The target is Fork head transcription factor 1 from Spirotrichea, or possibly a single domain of it.

Target sequence: MVDKKNSTLDRGEEAYAKLVSENFRVFYMTELEVEIGREKKDNDPKYFCLAETGTLSKQHAKIFWDKDQNDFFIKNLSKNKIHVDFQELTNEKPPMRLKNMCPILMAKIKLYFLLPQDK

Starting nanobody, numbered sequentially along its chain: EVQLVESGGGLVQAGGSLRLSCAASGSISGIDRVGWYRQAPGKQRVVVASIIIGIGTYYSNSVKGRFTISRDNAKNTVYLQMNSLKPEDTAVYYCWLVQDFLTQYWGQGTQVTVSS

Predicted complex (target, then binder):
């Protein structure tokens, strides 16, 4: 369930979650579905340009809210494997559940998936 | 490869304190997270506290305000200060370390026993 936007306000911003890269780049998820890739886009809230590198696909991964399971999930859209919560995820496997502080490794780039902090 | 060695466990009376230490050695570059788990008899191993380097710390609700995790980078050592110990804290405590987002390392565990 994603009904607590205000609980993500660690800096006064309303978001469902955030993605923090190892270079401290932060993407605030204001939509329930976000694609990740290498494509530079003009402030698209549904697209996170993680890096402009050839090792990333234009559509590398997708994070989305699953209403029936009340959780965020991640699906690999690339032909290269990624790692989610220390497990390999290929594009042939079903989406994996994302928990708070979940480590994500794609194209050798480290990301954390962070849910709103309580209190 | 990383090797983790815990120390500081033992028997303590309820209300007492212990300080656990975890020394990391070997190929220790690229450390992303360090932490402590515990496993009580017949129970699953559960997180107690962790440090996500560059991000912050996490404590389970059962230990918030009583336990403090810290690290000494010069000694490559992680500590768990445990205060106001309760019999429910009795468990084997495991040091845990994540390298390069891929590899998890575990210590052998150290027994903590809190008598009433």

Every structure and outcome here is a computed prediction, with no measured affinity behind it.

The first mutant changes the nanobody's glutamine 104 to glutamate, in the CDR3 loop. Predicted binding is much weaker. Gln104 rests against the target's Phe86, and with glutamate the nanobody has no reliable placement on the target. The two side chains are nearly the same shape, so the likely problem is the negative charge, which is costly to shield from water beside an aromatic ring. The starting sequence remains the working design.

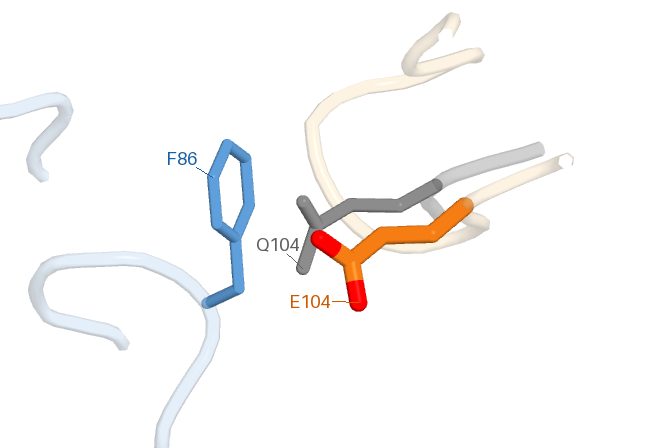
Glutamine 104 to glutamate beside the target's Phe86, with the old side chain in gray, the new one in orange and the target in blue. Only one of the repeated predictions is pictured each time, with dashes for its possible hydrogen bonds; some don't hold up in repeat predictions, and the text doesn't count them.

Also in CDR3, swapping glutamine 99 to arginine leaves predicted binding about the same. Neither residue keeps a lasting hold on the target, so the added length and positive charge seem to have nothing to act on. The working design keeps its glutamine.

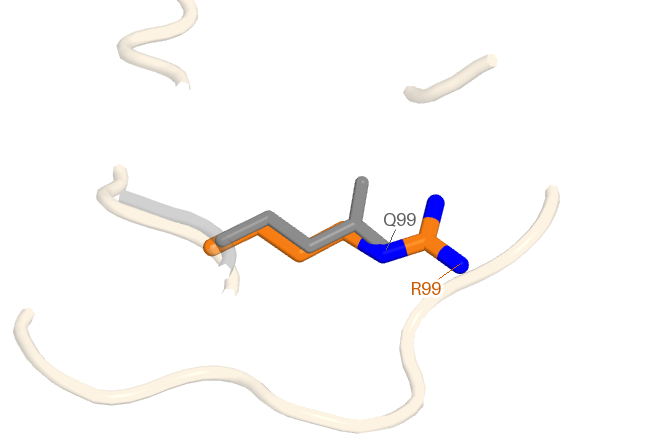
Glutamine 99 to arginine, with no target residue near enough to show.

Over in CDR2, the next mutant takes tyrosine 58 to arginine, and predicted binding is far weaker. The tyrosine lies against the target's Met101, a favorable pairing of an aromatic ring with a flexible, sulfur-containing side chain. With arginine, the modelled complex is too uncertain to show what replaces that contact or why the loss is so large. Tyr58 stays.

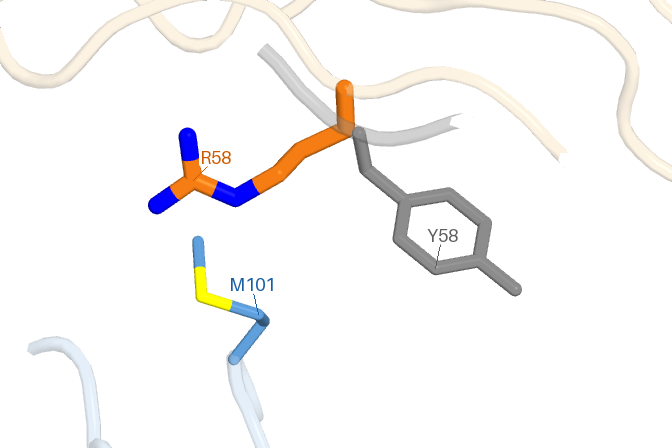
Tyrosine 58 to arginine next to the target's Met101.

Three swaps then arrive together: tyrosine 58 to leucine, valine 98 to methionine and phenylalanine 101 to threonine. Predicted binding is much weaker, and the mutant has no dependable docked position. In the working design, Tyr58 touches the target's Met101 and Val98 touches its Phe86, while the nanobody's Phe101 spreads over Pro103, Ile104, Leu105, Lys110, Leu111 and Tyr112. A small, polar threonine would probably cover that largely greasy patch poorly, though any of the swaps could contribute. None is kept.

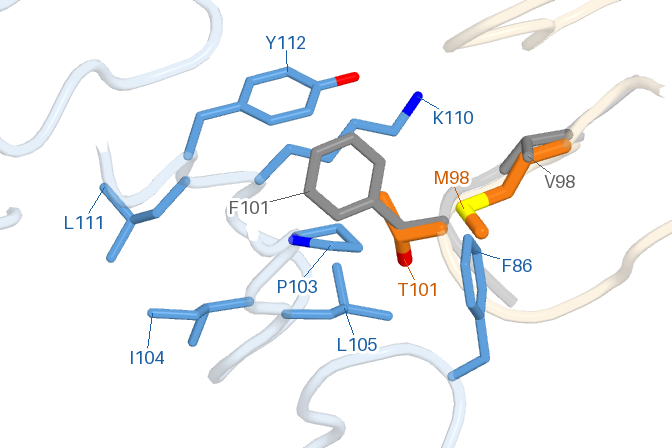
Phenylalanine 101 to threonine and valine 98 to methionine, laid onto the earlier pose near the target's Phe86, Pro103, Leu105 and Tyr112.

Changing isoleucine 52 to phenylalanine in CDR2 makes predicted binding stronger. Both side chains sit against the target's Met101 and Tyr112, so the gain probably comes from a better fit with the same partners. A broad, flat ring offers more surface to the methionine and can make aromatic contact with the tyrosine. This mutant becomes the working design.

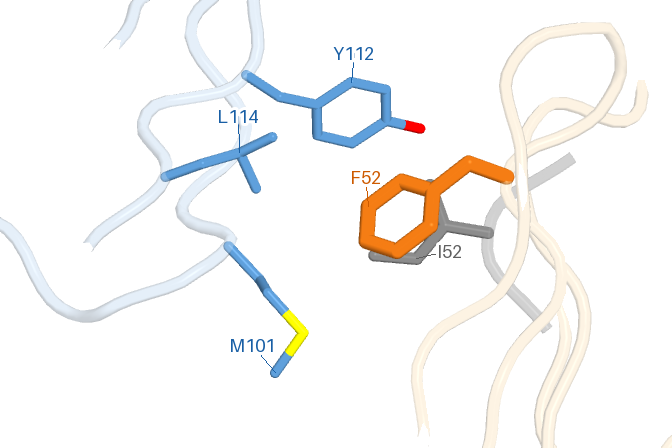
Isoleucine 52 to phenylalanine among the target's Met101, Tyr112 and Leu114.

With leucine 102 to isoleucine in CDR3, predicted binding is weaker. The old and new residues both meet the target's His83 and Leu105, and the contacts alone do not explain the drop. Isoleucine branches closer to the backbone, which might matter in this version of the loop. Leu102 is retained.

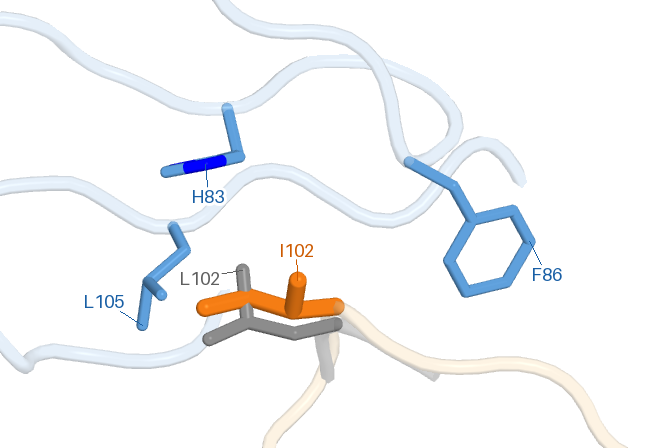
Leucine 102 to isoleucine near the target's His83, Phe86 and Leu105.

The next mutant combines isoleucine 55 to leucine, aspartate 100 to glutamate and phenylalanine 101 to tyrosine. The result is far weaker predicted binding, even though several contacts look attractive. Leu55 adds the target's Val20 to its existing neighbors, Phe24 and Tyr112. Glu100 forms a salt bridge with Lys110, which the shorter aspartate only grazes, and the nanobody's Tyr58 picks up the target's Gln117.

On the other side of the ledger, Tyr101 loses the phenylalanine's contact with the target's Leu105. Its hydroxyl may be awkward on this nonpolar surface, but the swaps cannot be separated. New contacts evidently do not guarantee a better prediction, and the working design is unchanged.

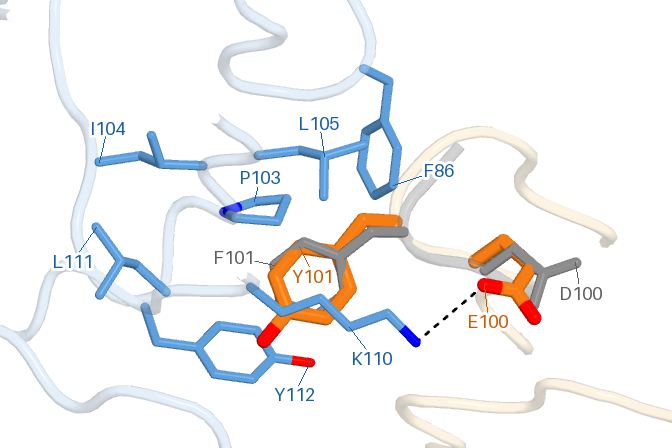
Phenylalanine 101 to tyrosine and aspartate 100 to glutamate, with target residues including Pro103, Leu105, Lys110 and Tyr112.

Turning glycine 54 to isoleucine in CDR2 makes no real difference to predicted binding. Glycine only brushes the target's Phe24, whereas isoleucine reaches Glu22 and Tyr112, and the neighboring Ile55 gains the target's Leu114. There is room for a side chain here, but the contacts do not reveal why filling it brings no benefit. The swap is not carried forward.

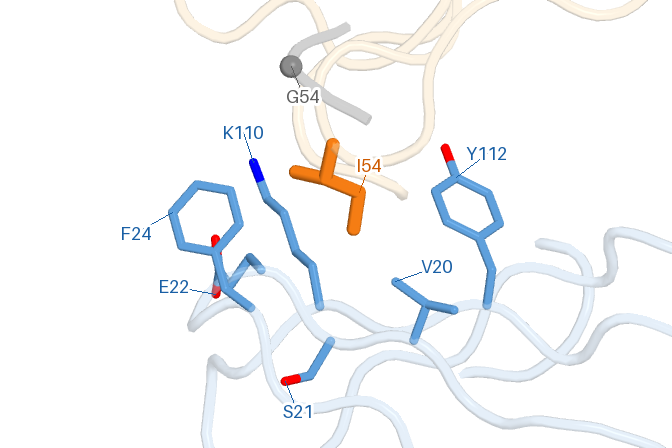
Glycine 54 to isoleucine, with the target's Val20, Glu22, Phe24 and Tyr112 nearby.

Predicted binding also holds steady when the swap is tyrosine 58 to lysine. Like the ring it replaces, lysine lies against the target's Met101, presumably using its hydrocarbon stem. Salt bridges appear elsewhere, from the nanobody's Arg33 to the target's Asp85 and from its Asp100 to the target's Lys110. So this position can do without a ring and can tolerate positive charge, which makes charge alone a poor explanation for the arginine result. The working design still has tyrosine.

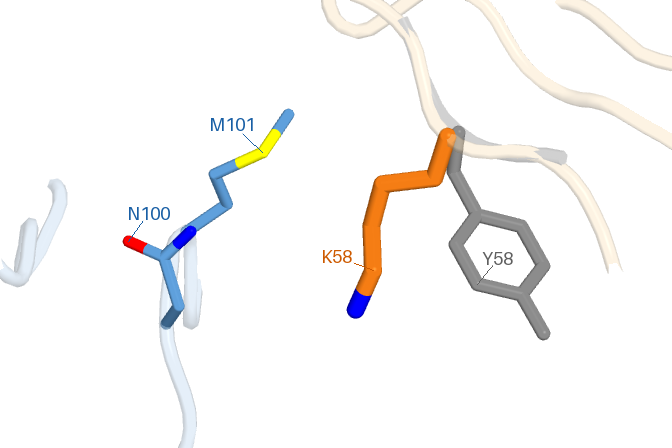
Tyrosine 58 to lysine by the target's Asn100 and Met101, with the old binder laid onto the new pose.

One swap in each binding loop comes next: arginine 33 to leucine, isoleucine 55 to valine and phenylalanine 101 to leucine. Together they give weaker predicted binding. In CDR1, Arg33 leans on the target's Met101 and hydrogen bonds to its backbone, while Leu33 gives up both contacts and touches Tyr112. Val55 keeps Tyr112 but falls short of Phe24. Leu101 holds on to Pro103, Lys110 and Tyr112 and lets go of Ile104, Leu105 and Leu111. The combined losses may outweigh the new contact, and the mutant is set aside.

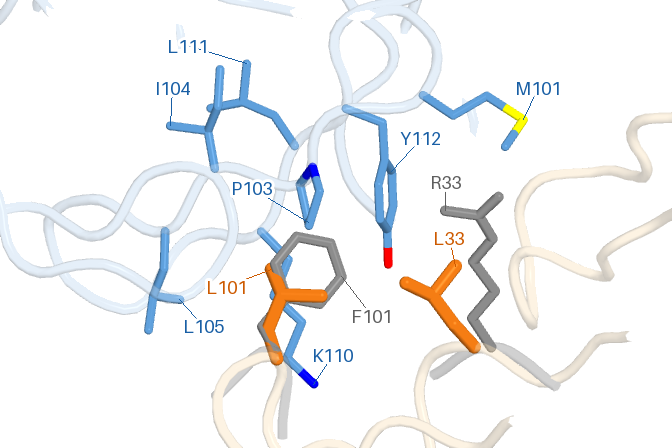
Phenylalanine 101 to leucine and arginine 33 to leucine, near the target's Met101, Pro103, Lys110 and Tyr112.

A related mutant carries arginine 33 to isoleucine, tyrosine 58 to lysine and phenylalanine 101 to leucine. Its predicted binding is stronger. Ile33 trades the arginine's hold on the target's Met101 for nonpolar contact with Phe86. Lys58 stays against Met101 and adds a hydrogen bond to the backbone of the target's Asn100. Leu101 again settles for Pro103, Lys110 and Tyr112, and the nanobody's Asp100 forms a salt bridge with Lys110.

Lysine 58 changes little alone, and leucine 101 also appears in the previous, weaker mutant, so the gain can only be credited to the combination. All three swaps enter the working design.

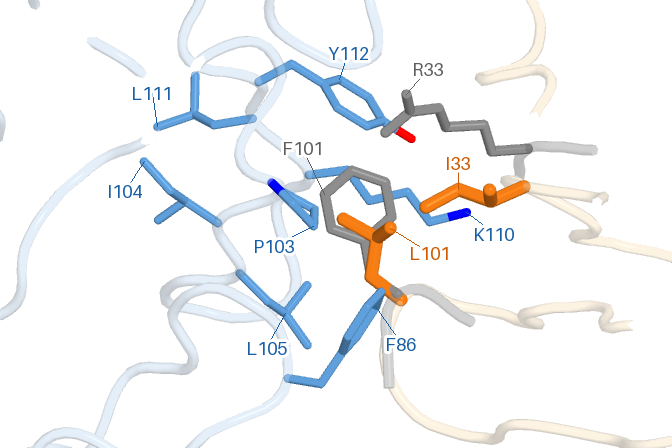
Phenylalanine 101 to leucine and arginine 33 to isoleucine, near the target's Phe86, Pro103, Lys110 and Tyr112.

On this background, glycine 54 to isoleucine is tried again, and predicted binding comes out stronger. The glycine has no consistent partner, while isoleucine nestles against the target's Glu22, Phe24 and Tyr112. Next door, Ile55 gains the target's Met101. Those contacts with Phe24 and Met101 are absent from the gains of the earlier attempt, which suggests that the loop now presents its hydrophobic side chains at a more useful angle. The value of a swap can depend on the surrounding sequence. Ile54 joins the working design.

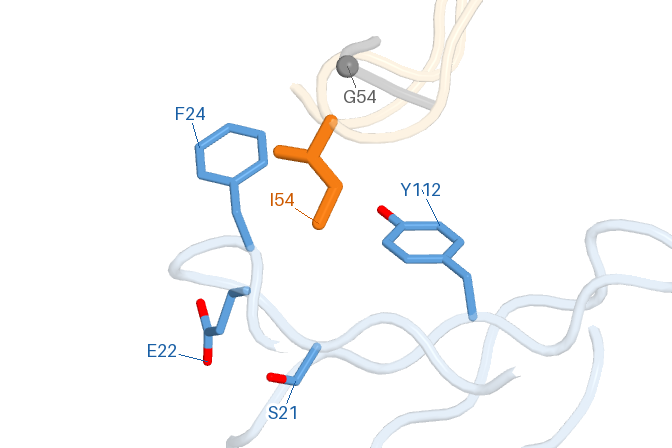
Glycine 54 to isoleucine alongside the target's Ser21, Glu22, Phe24 and Tyr112.

Taking isoleucine 33 to histidine, leucine 101 to valine and glutamine 104 to leucine makes predicted binding much weaker. No clear binding arrangement emerges. In the working design, Ile33 now only skims the target's Phe86, Gln104 rests on it, and Leu101 covers Pro103, Lys110 and Tyr112. Valine may be too short for that patch, or the other swaps may disturb the fit around Phe86. The mutant is dropped.

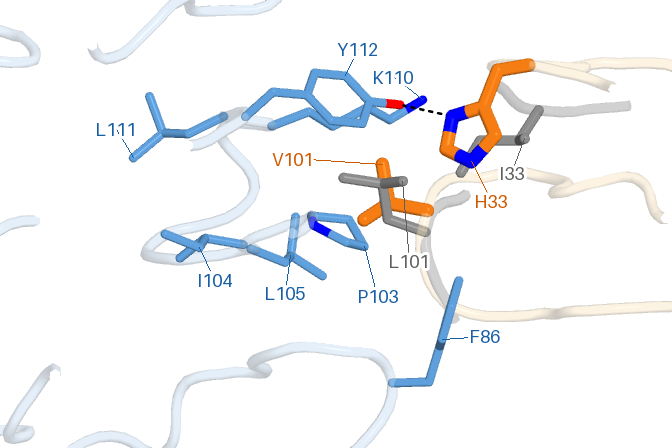
Leucine 101 to valine and isoleucine 33 to histidine, with the target's Phe86, Pro103, Lys110 and Tyr112.

Another mutant brings together isoleucine 54 to glycine, lysine 58 to leucine and leucine 101 to tryptophan. Again predicted binding is far weaker, with no trustworthy complex to inspect. Returning to glycine removes the side chain that meets the target's Glu22, Phe24 and Tyr112, and Leu58 replaces a residue lying on Met101. Tryptophan may also be too bulky for the space by Pro103 and Lys110, though it is not tested alone. The working design stands.

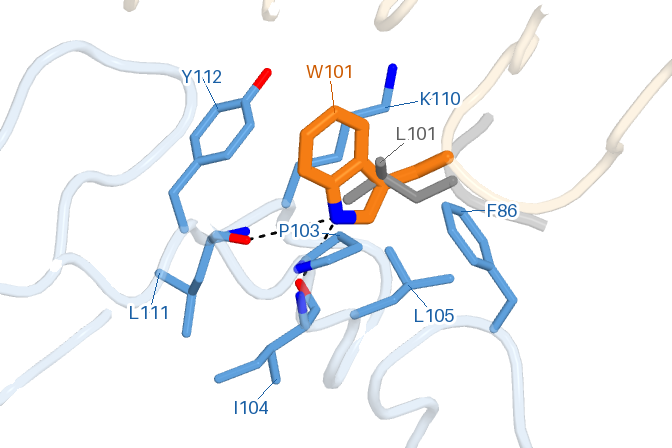
Leucine 101 to tryptophan among target residues including Pro103, Leu105, Lys110 and Tyr112.

With isoleucine 54 to proline, leucine 101 to serine and leucine 102 to glycine, predicted binding is much weaker and the nanobody's position becomes uncertain. The two leucines normally cover neighboring target surfaces, from Pro103, Lys110 and Tyr112 across to His83 and Leu105. Serine and glycine offer little nonpolar surface in return, while proline restricts the CDR2 backbone where Ile54 meets Phe24. Any of these could matter, and none is adopted.

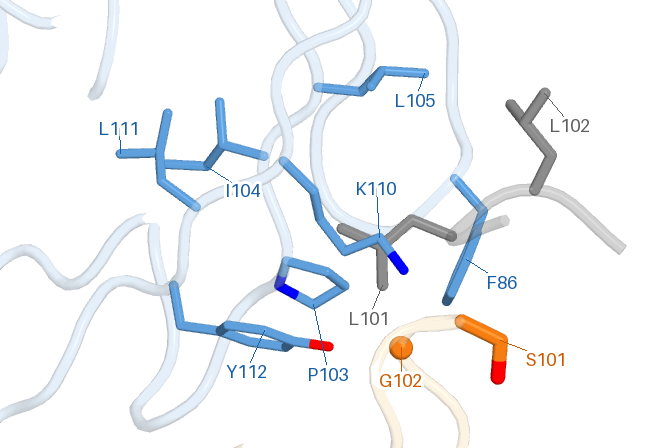
Leucine 101 to serine and leucine 102 to glycine, near the target's Pro103, Leu105, Lys110 and Tyr112.

Swapping isoleucine 55 to phenylalanine, glycine 56 to asparagine and leucine 102 to glutamine also yields far weaker predicted binding, without a convincing docked structure. Ile55 sits among the target's Val20, Met101, Tyr112 and Leu114, and Gly56 just grazes Met101, so larger residues could crowd this corner. Gln102 would put a polar amide where leucine meets His83 and Leu105. Their separate effects are unknown, and the working design keeps its own residues.

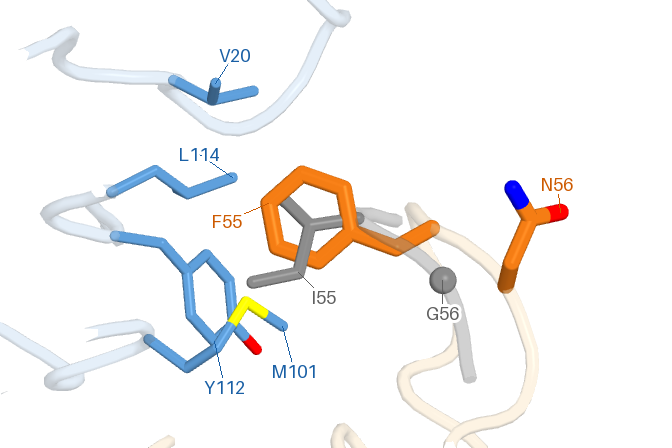
Isoleucine 55 to phenylalanine and glycine 56 to asparagine beside the target's Val20, Met101, Tyr112 and Leu114.

Revisiting leucine 102 to isoleucine leaves predicted binding essentially unchanged. Either residue contacts the target's His83 and Leu105, just as before. The earlier penalty therefore seems to depend on context, perhaps on whether the adjacent position 101 holds phenylalanine or leucine. With nothing gained, Leu102 stays.

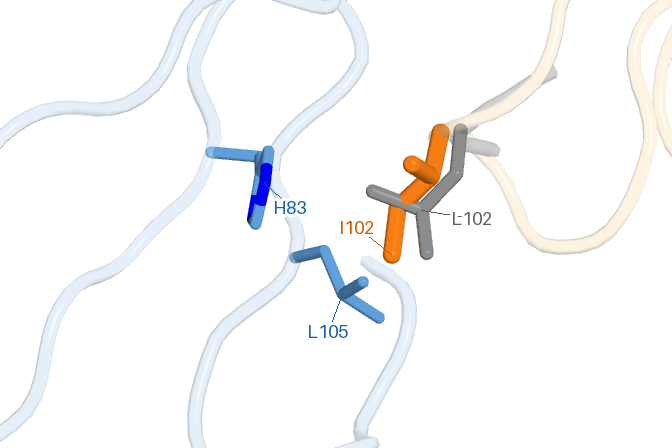
Leucine 102 to isoleucine against the target's His83 and Leu105.

The best design overall carries five swaps: arginine 33 to isoleucine, isoleucine 52 to phenylalanine, glycine 54 to isoleucine, tyrosine 58 to lysine and phenylalanine 101 to leucine. Its predicted binding is far stronger than that of the starting nanobody, and its interface is modelled with confidence.

Final sequence: EVQLVESGGGLVQAGGSLRLSCAASGSISGIDIVGWYRQAPGKQRVVVASIFIIIGTKYSNSVKGRFTISRDNAKNTVYLQMNSLKPEDTAVYYCWLVQDLLTQYWGQGTQVTVSS

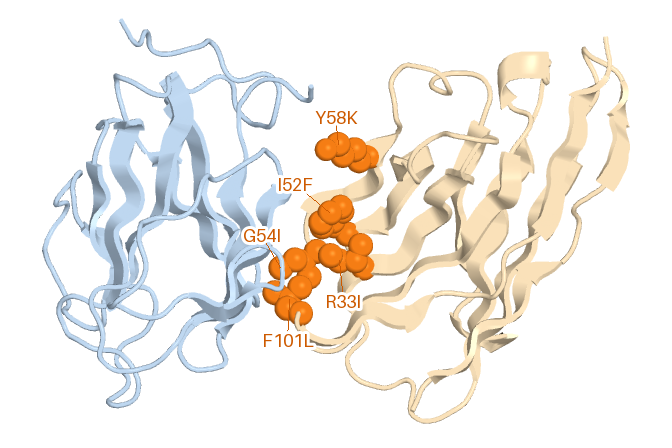
The whole final complex, with the target in pale blue, the nanobody in pale orange and the side chains that differ from the start as orange spheres.

For this target, the predictions favor well-fitted hydrophobic side chains over its strands, particularly around Met101 and Tyr112. In the nanobody's CDR2, that means an aromatic ring at 52 and isoleucines at 54 and 55, extending coverage to the target's Val20, Phe24 and Leu114, with the benefit at 54 depending on the rest of the design. Position 58 accepts tyrosine or lysine against the target's Met101.

In CDR3, the predictions favor leucine or phenylalanine at 101, over the target's Pro103, Lys110 and Tyr112, and leucine at 102, against His83 and Leu105. The nanobody's Trp96, Val98 and neutral Gln104 gather around the target's Phe86, with Ile33 at the fringe. Its Asp32 supplies a salt bridge to the target's Lys110, although that residue is never varied.

The clearest things to avoid are glutamate at 104 and arginine at 58, each of which sharply weakens predicted binding on its own. Small, polar or very bulky residues at 101, glycine or glutamine at 102, and substitutes for isoleucine at 55 also look unfavorable, though that evidence comes only from mutants with several swaps.